Side-chain changes in a minibinder against a PaaI family thioesterase

The target is a PaaI family thioesterase from Actinomycetota.

Target sequence: MVTERLHQPTGLTHGGVFATVVETVASIGATVWLGERARSVAGSRAPSDGSDGDETAVGVSNHTDFLRGVRSGELTFEATPLQQGRTLQTWVVDVTDENGRRVAHGKVKLANISLP

Starting binder sequence: EKFYEFSNENGKLIIKGNTVKFQMSSEILKELAMEVEDDDDDDEDKLRLKLKKKIYNFLLKFLKKFKLLLKQ

Every structure and outcome described here is a computed prediction, with no measurement behind it.

If you make S26F + I55L in the starting binder, predicted binding stays about the same. In the first helix, F26 reaches target H14, F18 and V70 but gives up serine's side-chain hydrogen bond to target G73. In the second helix, L55 meets the same target residues as isoleucine: T20, V21 and T24. Gains and losses may cancel, and the starting design remains the current lead.

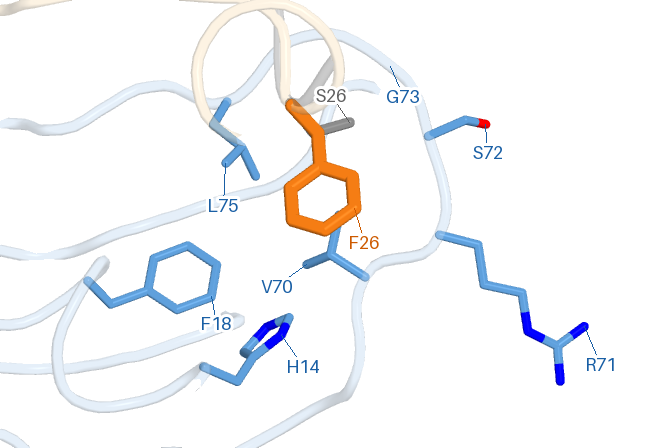
S26F beside target H14, F18, V70 and L75, with the old side chain gray, the new one orange and target residues blue. Only one of the repeated predictions is pictured each time, with dashes for its possible hydrogen bonds; only those that persist from model to model count as bonds in the text.

Following V20I + S26F, the binder is predicted to bind more strongly. I20, in the third strand, keeps its backbone hydrogen bond to target A79 and extends beyond V25 to G29 and W91. F26 makes the same contacts as in the previous variant, and the binder shifts position. Greater nonpolar burial plausibly helps, although neither change is tested alone. Both pass into the current lead.

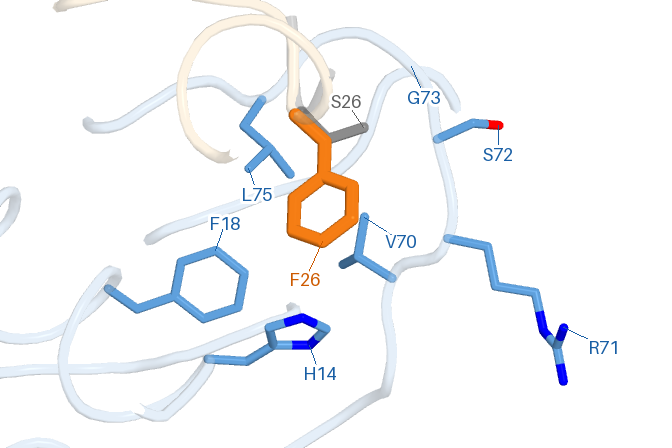
S26F among target H14, F18, V70, R71, S72, G73 and L75.

In the K52H variant, the binder's modelled hold on the target is stronger. Lysine's salt bridge to target E23 gives way to a histidine that rests against target T24 and hydrogen bonds to it. A compact polar ring may suit this helix surface better than a flexible charged chain. K52H is carried forward.

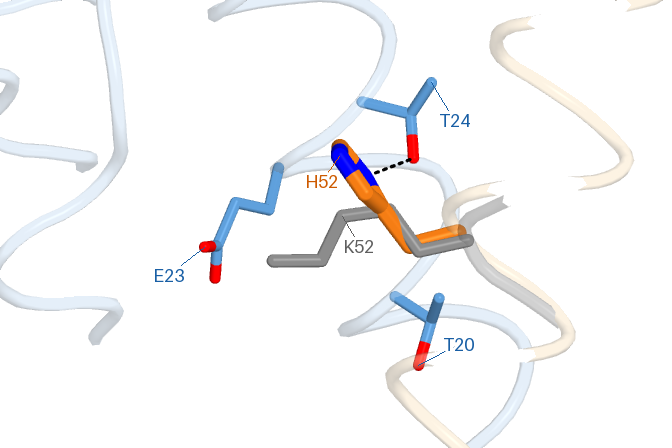
K52H with target T20, E23 and T24.

The predicted effect of F26M on binding is roughly neutral. Methionine retains target H14, F18, R71 and S72 but loses V70 and L75, while binder K30 gains a hydrogen bond to the backbone of target R71. A flexible hydrophobic chain seems an adequate substitute for the ring. The current lead keeps F26.

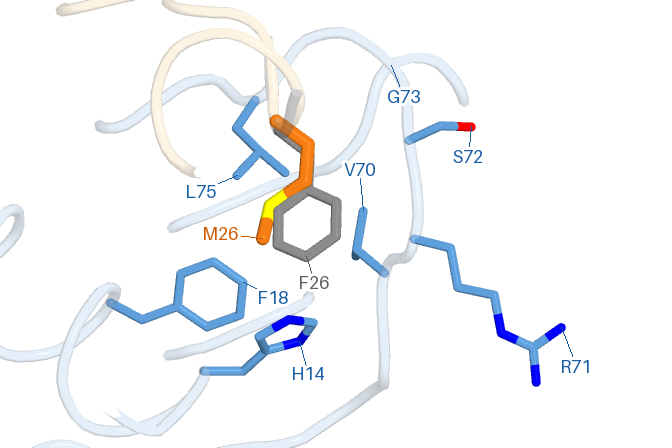
F26M near target H14, F18, V70 and L75.

Against the target, the I15H + Q23V variant is predicted to perform far worse than the current lead. H15 makes fuller contact with target V32, but V23 cannot form glutamine's hydrogen bond to target T76, and binder I20 loses target V25 and W91. The missing bond or a polar ring against valine could be responsible; the two changes are not separated, and both are dropped.

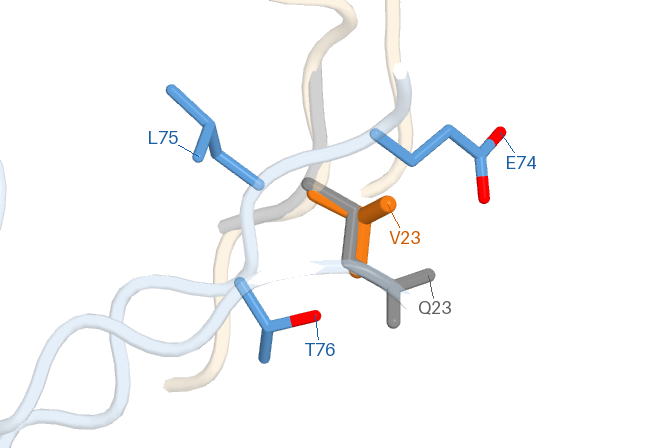
Q23V alongside target E74, L75 and T76.

If you make Q23E, computed binding hardly moves. The binder's glutamate still touches target T76 but loses the hydrogen bond and the contact with target E74, perhaps through charge repulsion. That bond therefore seems dispensable, and its loss alone is unlikely to explain the preceding variant. Q23 stays.

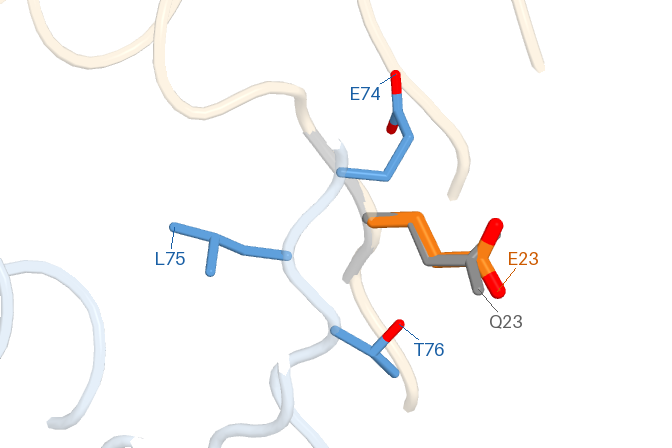
Q23E alongside target E74, L75 and T76.

Following I20K, the binder is expected to bind much more weakly. The backbone bond to target A79 survives, but lysine leaves target V25 and W91 and lies against G29 and V32. Binder F22 also loses target V21, and binder K2 its salt bridge to target E36. Placing a charge in this nonpolar patch is probably costly, and I20 is retained.

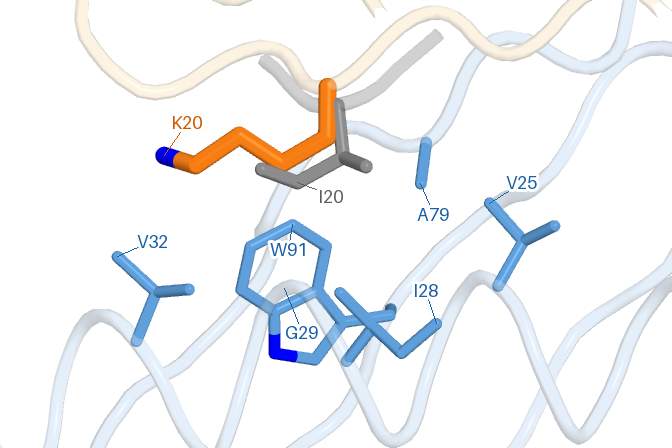
I20K among target V25, G29, V32, A79 and W91.

In the T19L variant, the binder's predicted hold is essentially unchanged. Leucine adds target T80 to the existing contact with E78, while binder K21 loses that glutamate. These polar neighbors probably offer little reward for a hydrophobic side chain. The current lead keeps T19.

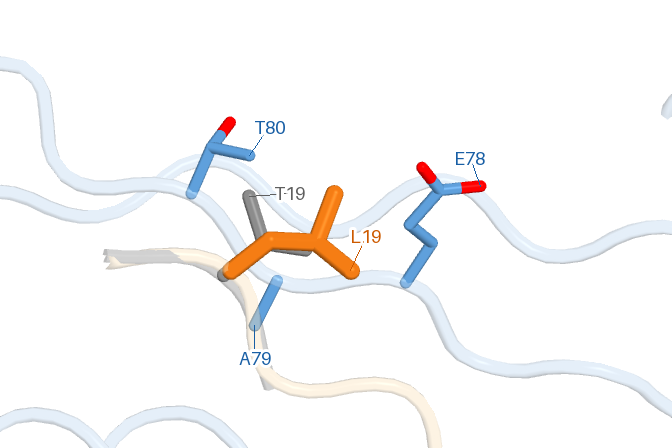
T19L next to target E78, A79 and T80.

The computed effect of L29A on binding is strongly detrimental. Leucine in the first helix lies against target F77, whereas alanine only grazes target V17. Binder E37 also loses its hydrogen bond to the backbone of target L12, and binder L63 leaves target I28. Shortening the side chain likely opens a hydrophobic cavity, and the change is discarded.

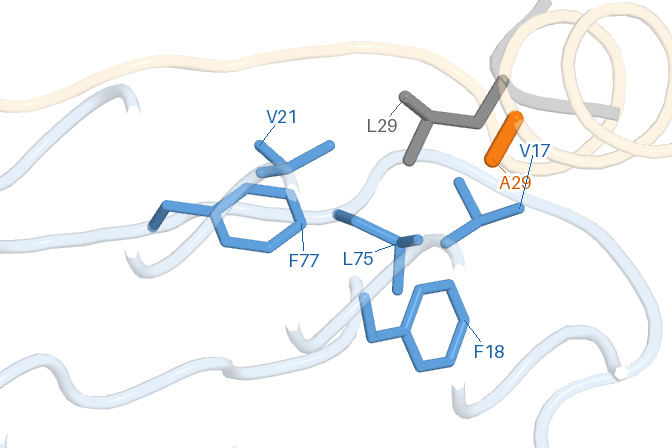
L29A with target V17, F18, V21, L75 and F77.

Against the target, the F66Q + L70M variant is predicted to perform on par with the current lead. Near the end of the second helix, Q66 gives up phenylalanine's contact with target V32, while M70 reaches target G53, D54 and E55. The changes may offset each other, or this end may matter little. Neither is kept.

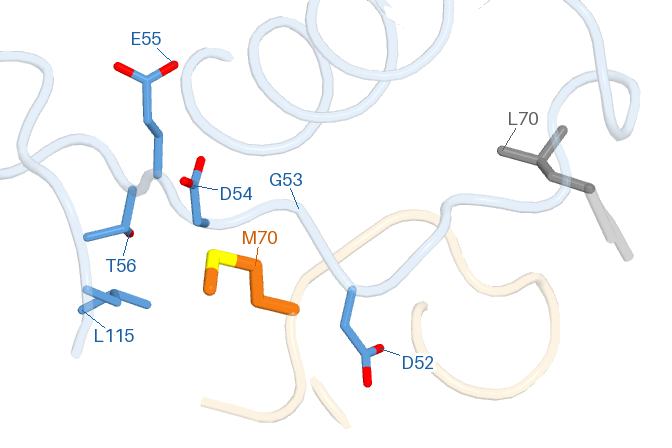
L70M near target G53, D54 and E55, with the old binder superimposed on the new pose.

If you make R48L, predicted binding goes down. Arginine only skims target L12, G16, A19 and T20; leucine settles against L12 and G16, but binder L47 loses target G11. The closer fit may come at its neighbor's expense, though the contacts give no clear explanation. R48 stays.

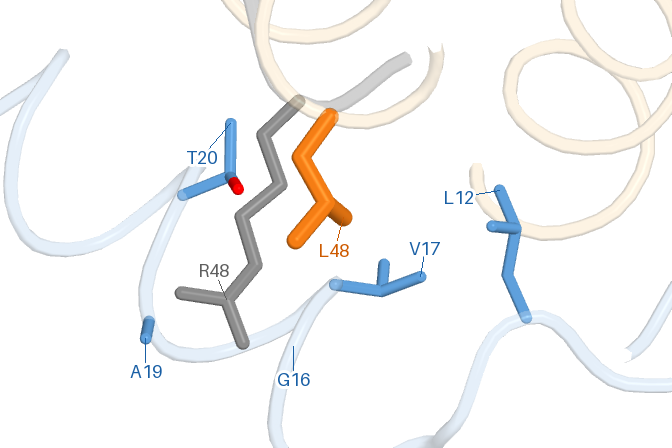
R48L facing target L12, G16, A19 and T20.

Following K21H + L63F, the binder binds more weakly in the prediction. H21 keeps target E78 but loses T76, and F63 fails to hold leucine's contact with target I28. Reduced positive charge beside the glutamate or a poorly fitting phenyl ring could each contribute. Both changes are set aside.

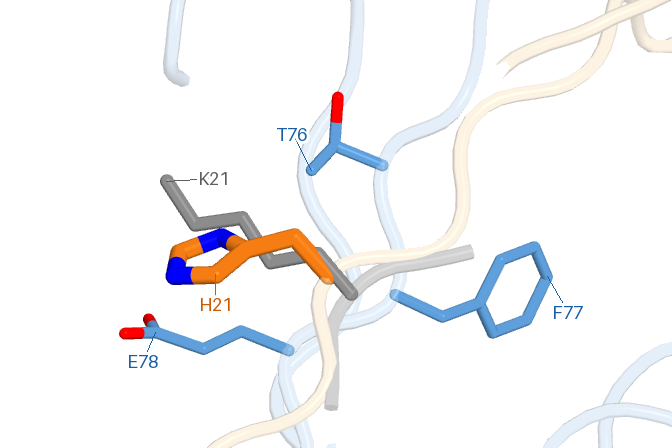
K21H across from target T76, F77 and E78.

In the L47G variant, the binder's modelled hold is much weaker. Leucine covers G11 and L12 in a target loop, whereas glycine scarcely reaches L12, and binder E37 loses its hydrogen bond to that loop. Glycine removes nonpolar surface and may also destabilize the second helix. L47 is retained.

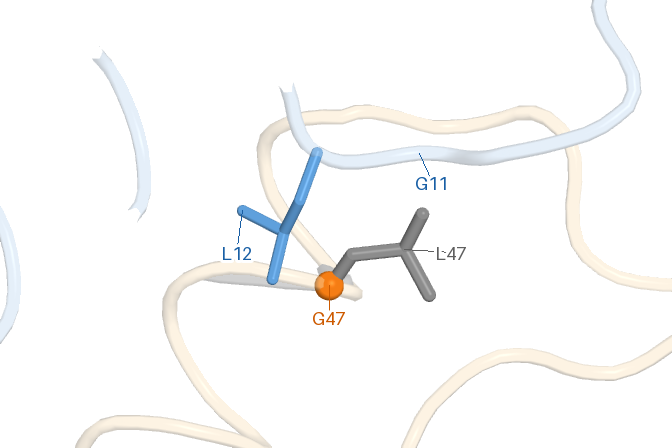
L47G beside target G11 and L12.

The predicted effect of Y56H is strongly unfavorable. Tyrosine spans target T24 and I28, while the smaller histidine reaches only T24. The larger ring is probably needed to cover the hydrophobic isoleucine, so what suits binder position 52 need not suit the next helical turn. Y56 stays.

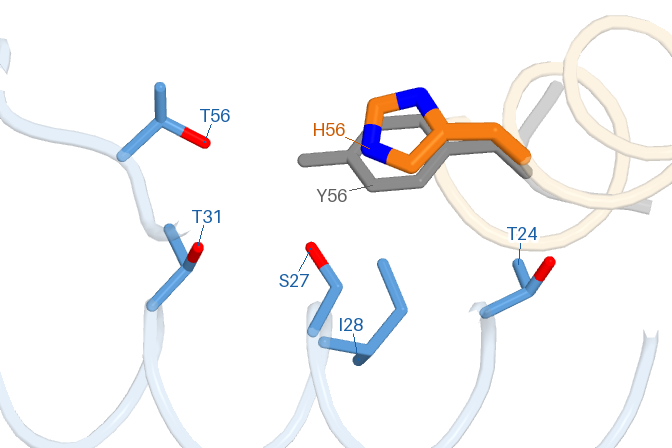
Y56H with target T24, S27, I28, T31 and T56.

Against the target, the L51V variant is computed to perform far worse than the current lead. Valine keeps target V17 but loses T20, and binder E37 and L47 both let go of the target loop around L12. A shorter, beta-branched residue may fit the site and the helix poorly. The change is dropped.

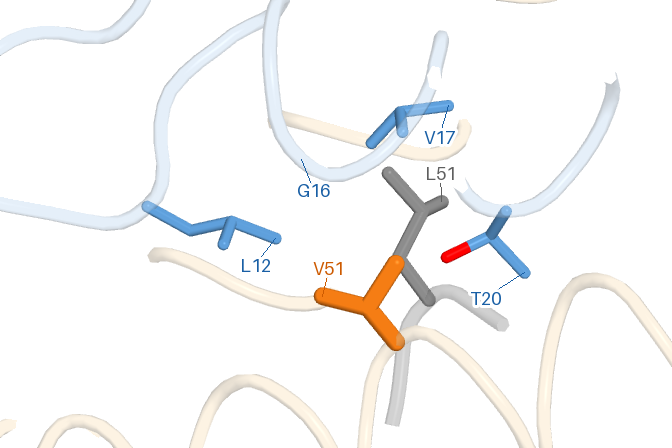
L51V near target L12, G16, V17 and T20, with the old binder superimposed on the new pose.

If you make K21R, predicted binding goes up. Arginine preserves the contact with target T76 and turns simple contact with target E78 into a salt bridge, while binder L51 gains target L12. The longer reach and broad guanidinium group plausibly engage the carboxylate better than lysine can. K21R joins the current lead.

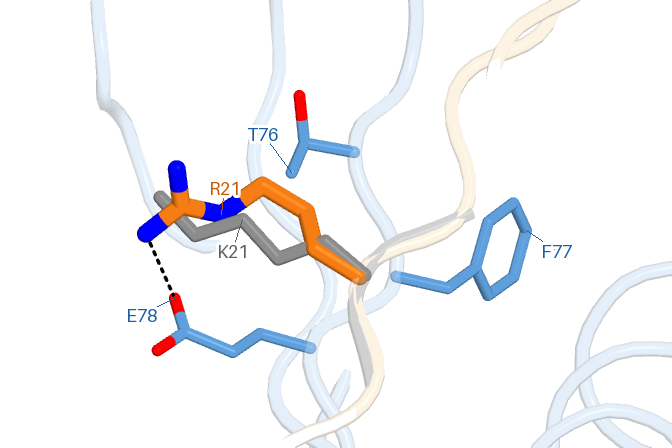
K21R across from target T76, F77 and E78.

Following L60M, the binder is expected to bind about as strongly as before. Leucine has no consistent contact with the target, and methionine merely brushes target I28. The position seems too peripheral for this swap to matter, and L60 stays.

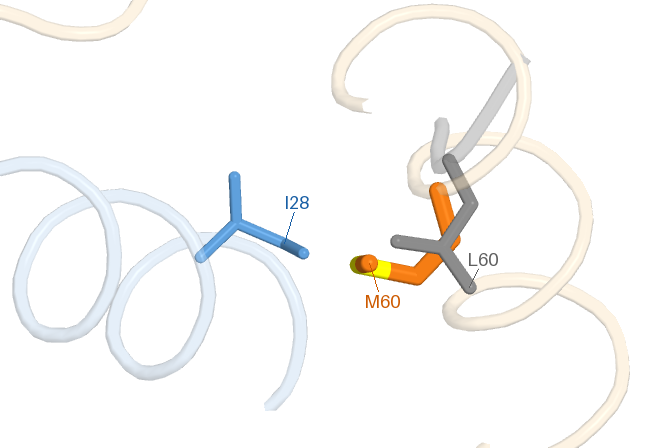
L60M near target I28.

With R48L made in the current lead, which now carries R21, the predicted hold is much weaker. Leucine again meets target L12 and G16, but binder F26 loses target H14, binder L51 loses target L12, and binder L29 trades target F77 for V17, F18 and V21. In both backgrounds, a local gain appears to disturb packing elsewhere. The change is discarded.

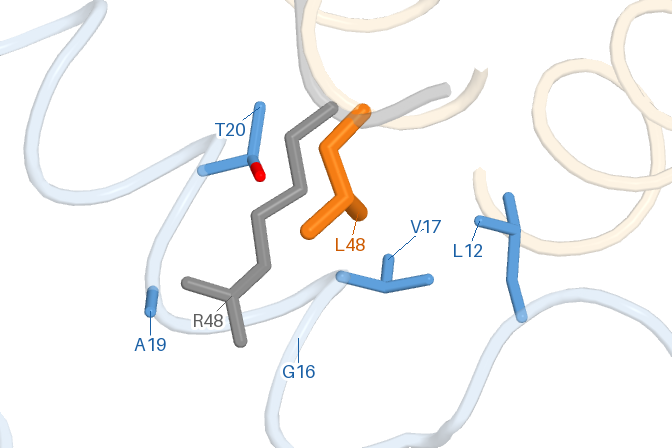
R48L facing target L12, G16, V17, A19 and T20.

The best design carries V20I + K21R + S26F + K52H. It is predicted to bind far better than the starting binder, and its interface is modelled with confidence.

Final binder sequence: EKFYEFSNENGKLIIKGNTIRFQMSFEILKELAMEVEDDDDDDEDKLRLKLHKKIYNFLLKFLKKFKLLLKQ

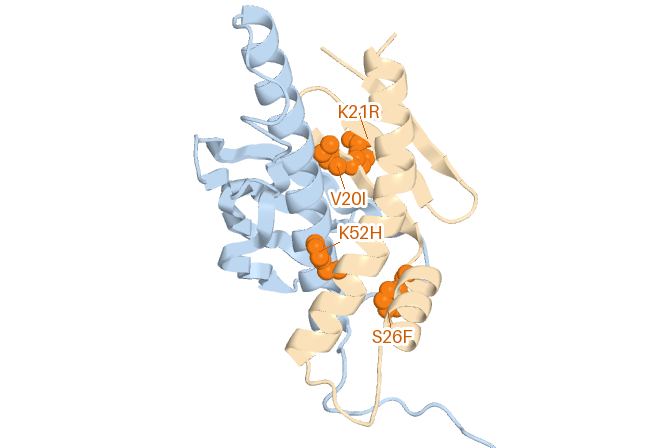
The whole final complex, with the target pale blue, the binder pale orange and side chains that differ from the start as orange spheres.

The predictions favor a binder whose third strand pairs, through the backbone at positions 20, 22 and 24, with target A79, F77 and L75. On that strand they favor hydrophobic I20 and F22 against target V25, and R21 bridging to target E78. In the first helix, phenylalanine or methionine at 26 suits target H14 and F18, and leucine at 29 reaches target F77. In the second helix, L47 and L51 cover the target from L12 to T20, H52 hydrogen bonds to target T24, and Y56 extends to target I28.

The predictions argue against lysine at binder position 20, smaller side chains at 29, 47, 51 or 56, and leucine in place of R48. The pairs I15H + Q23V and K21H + L63F are also disfavored, while T19L and L60M at the margins bring no expected gain.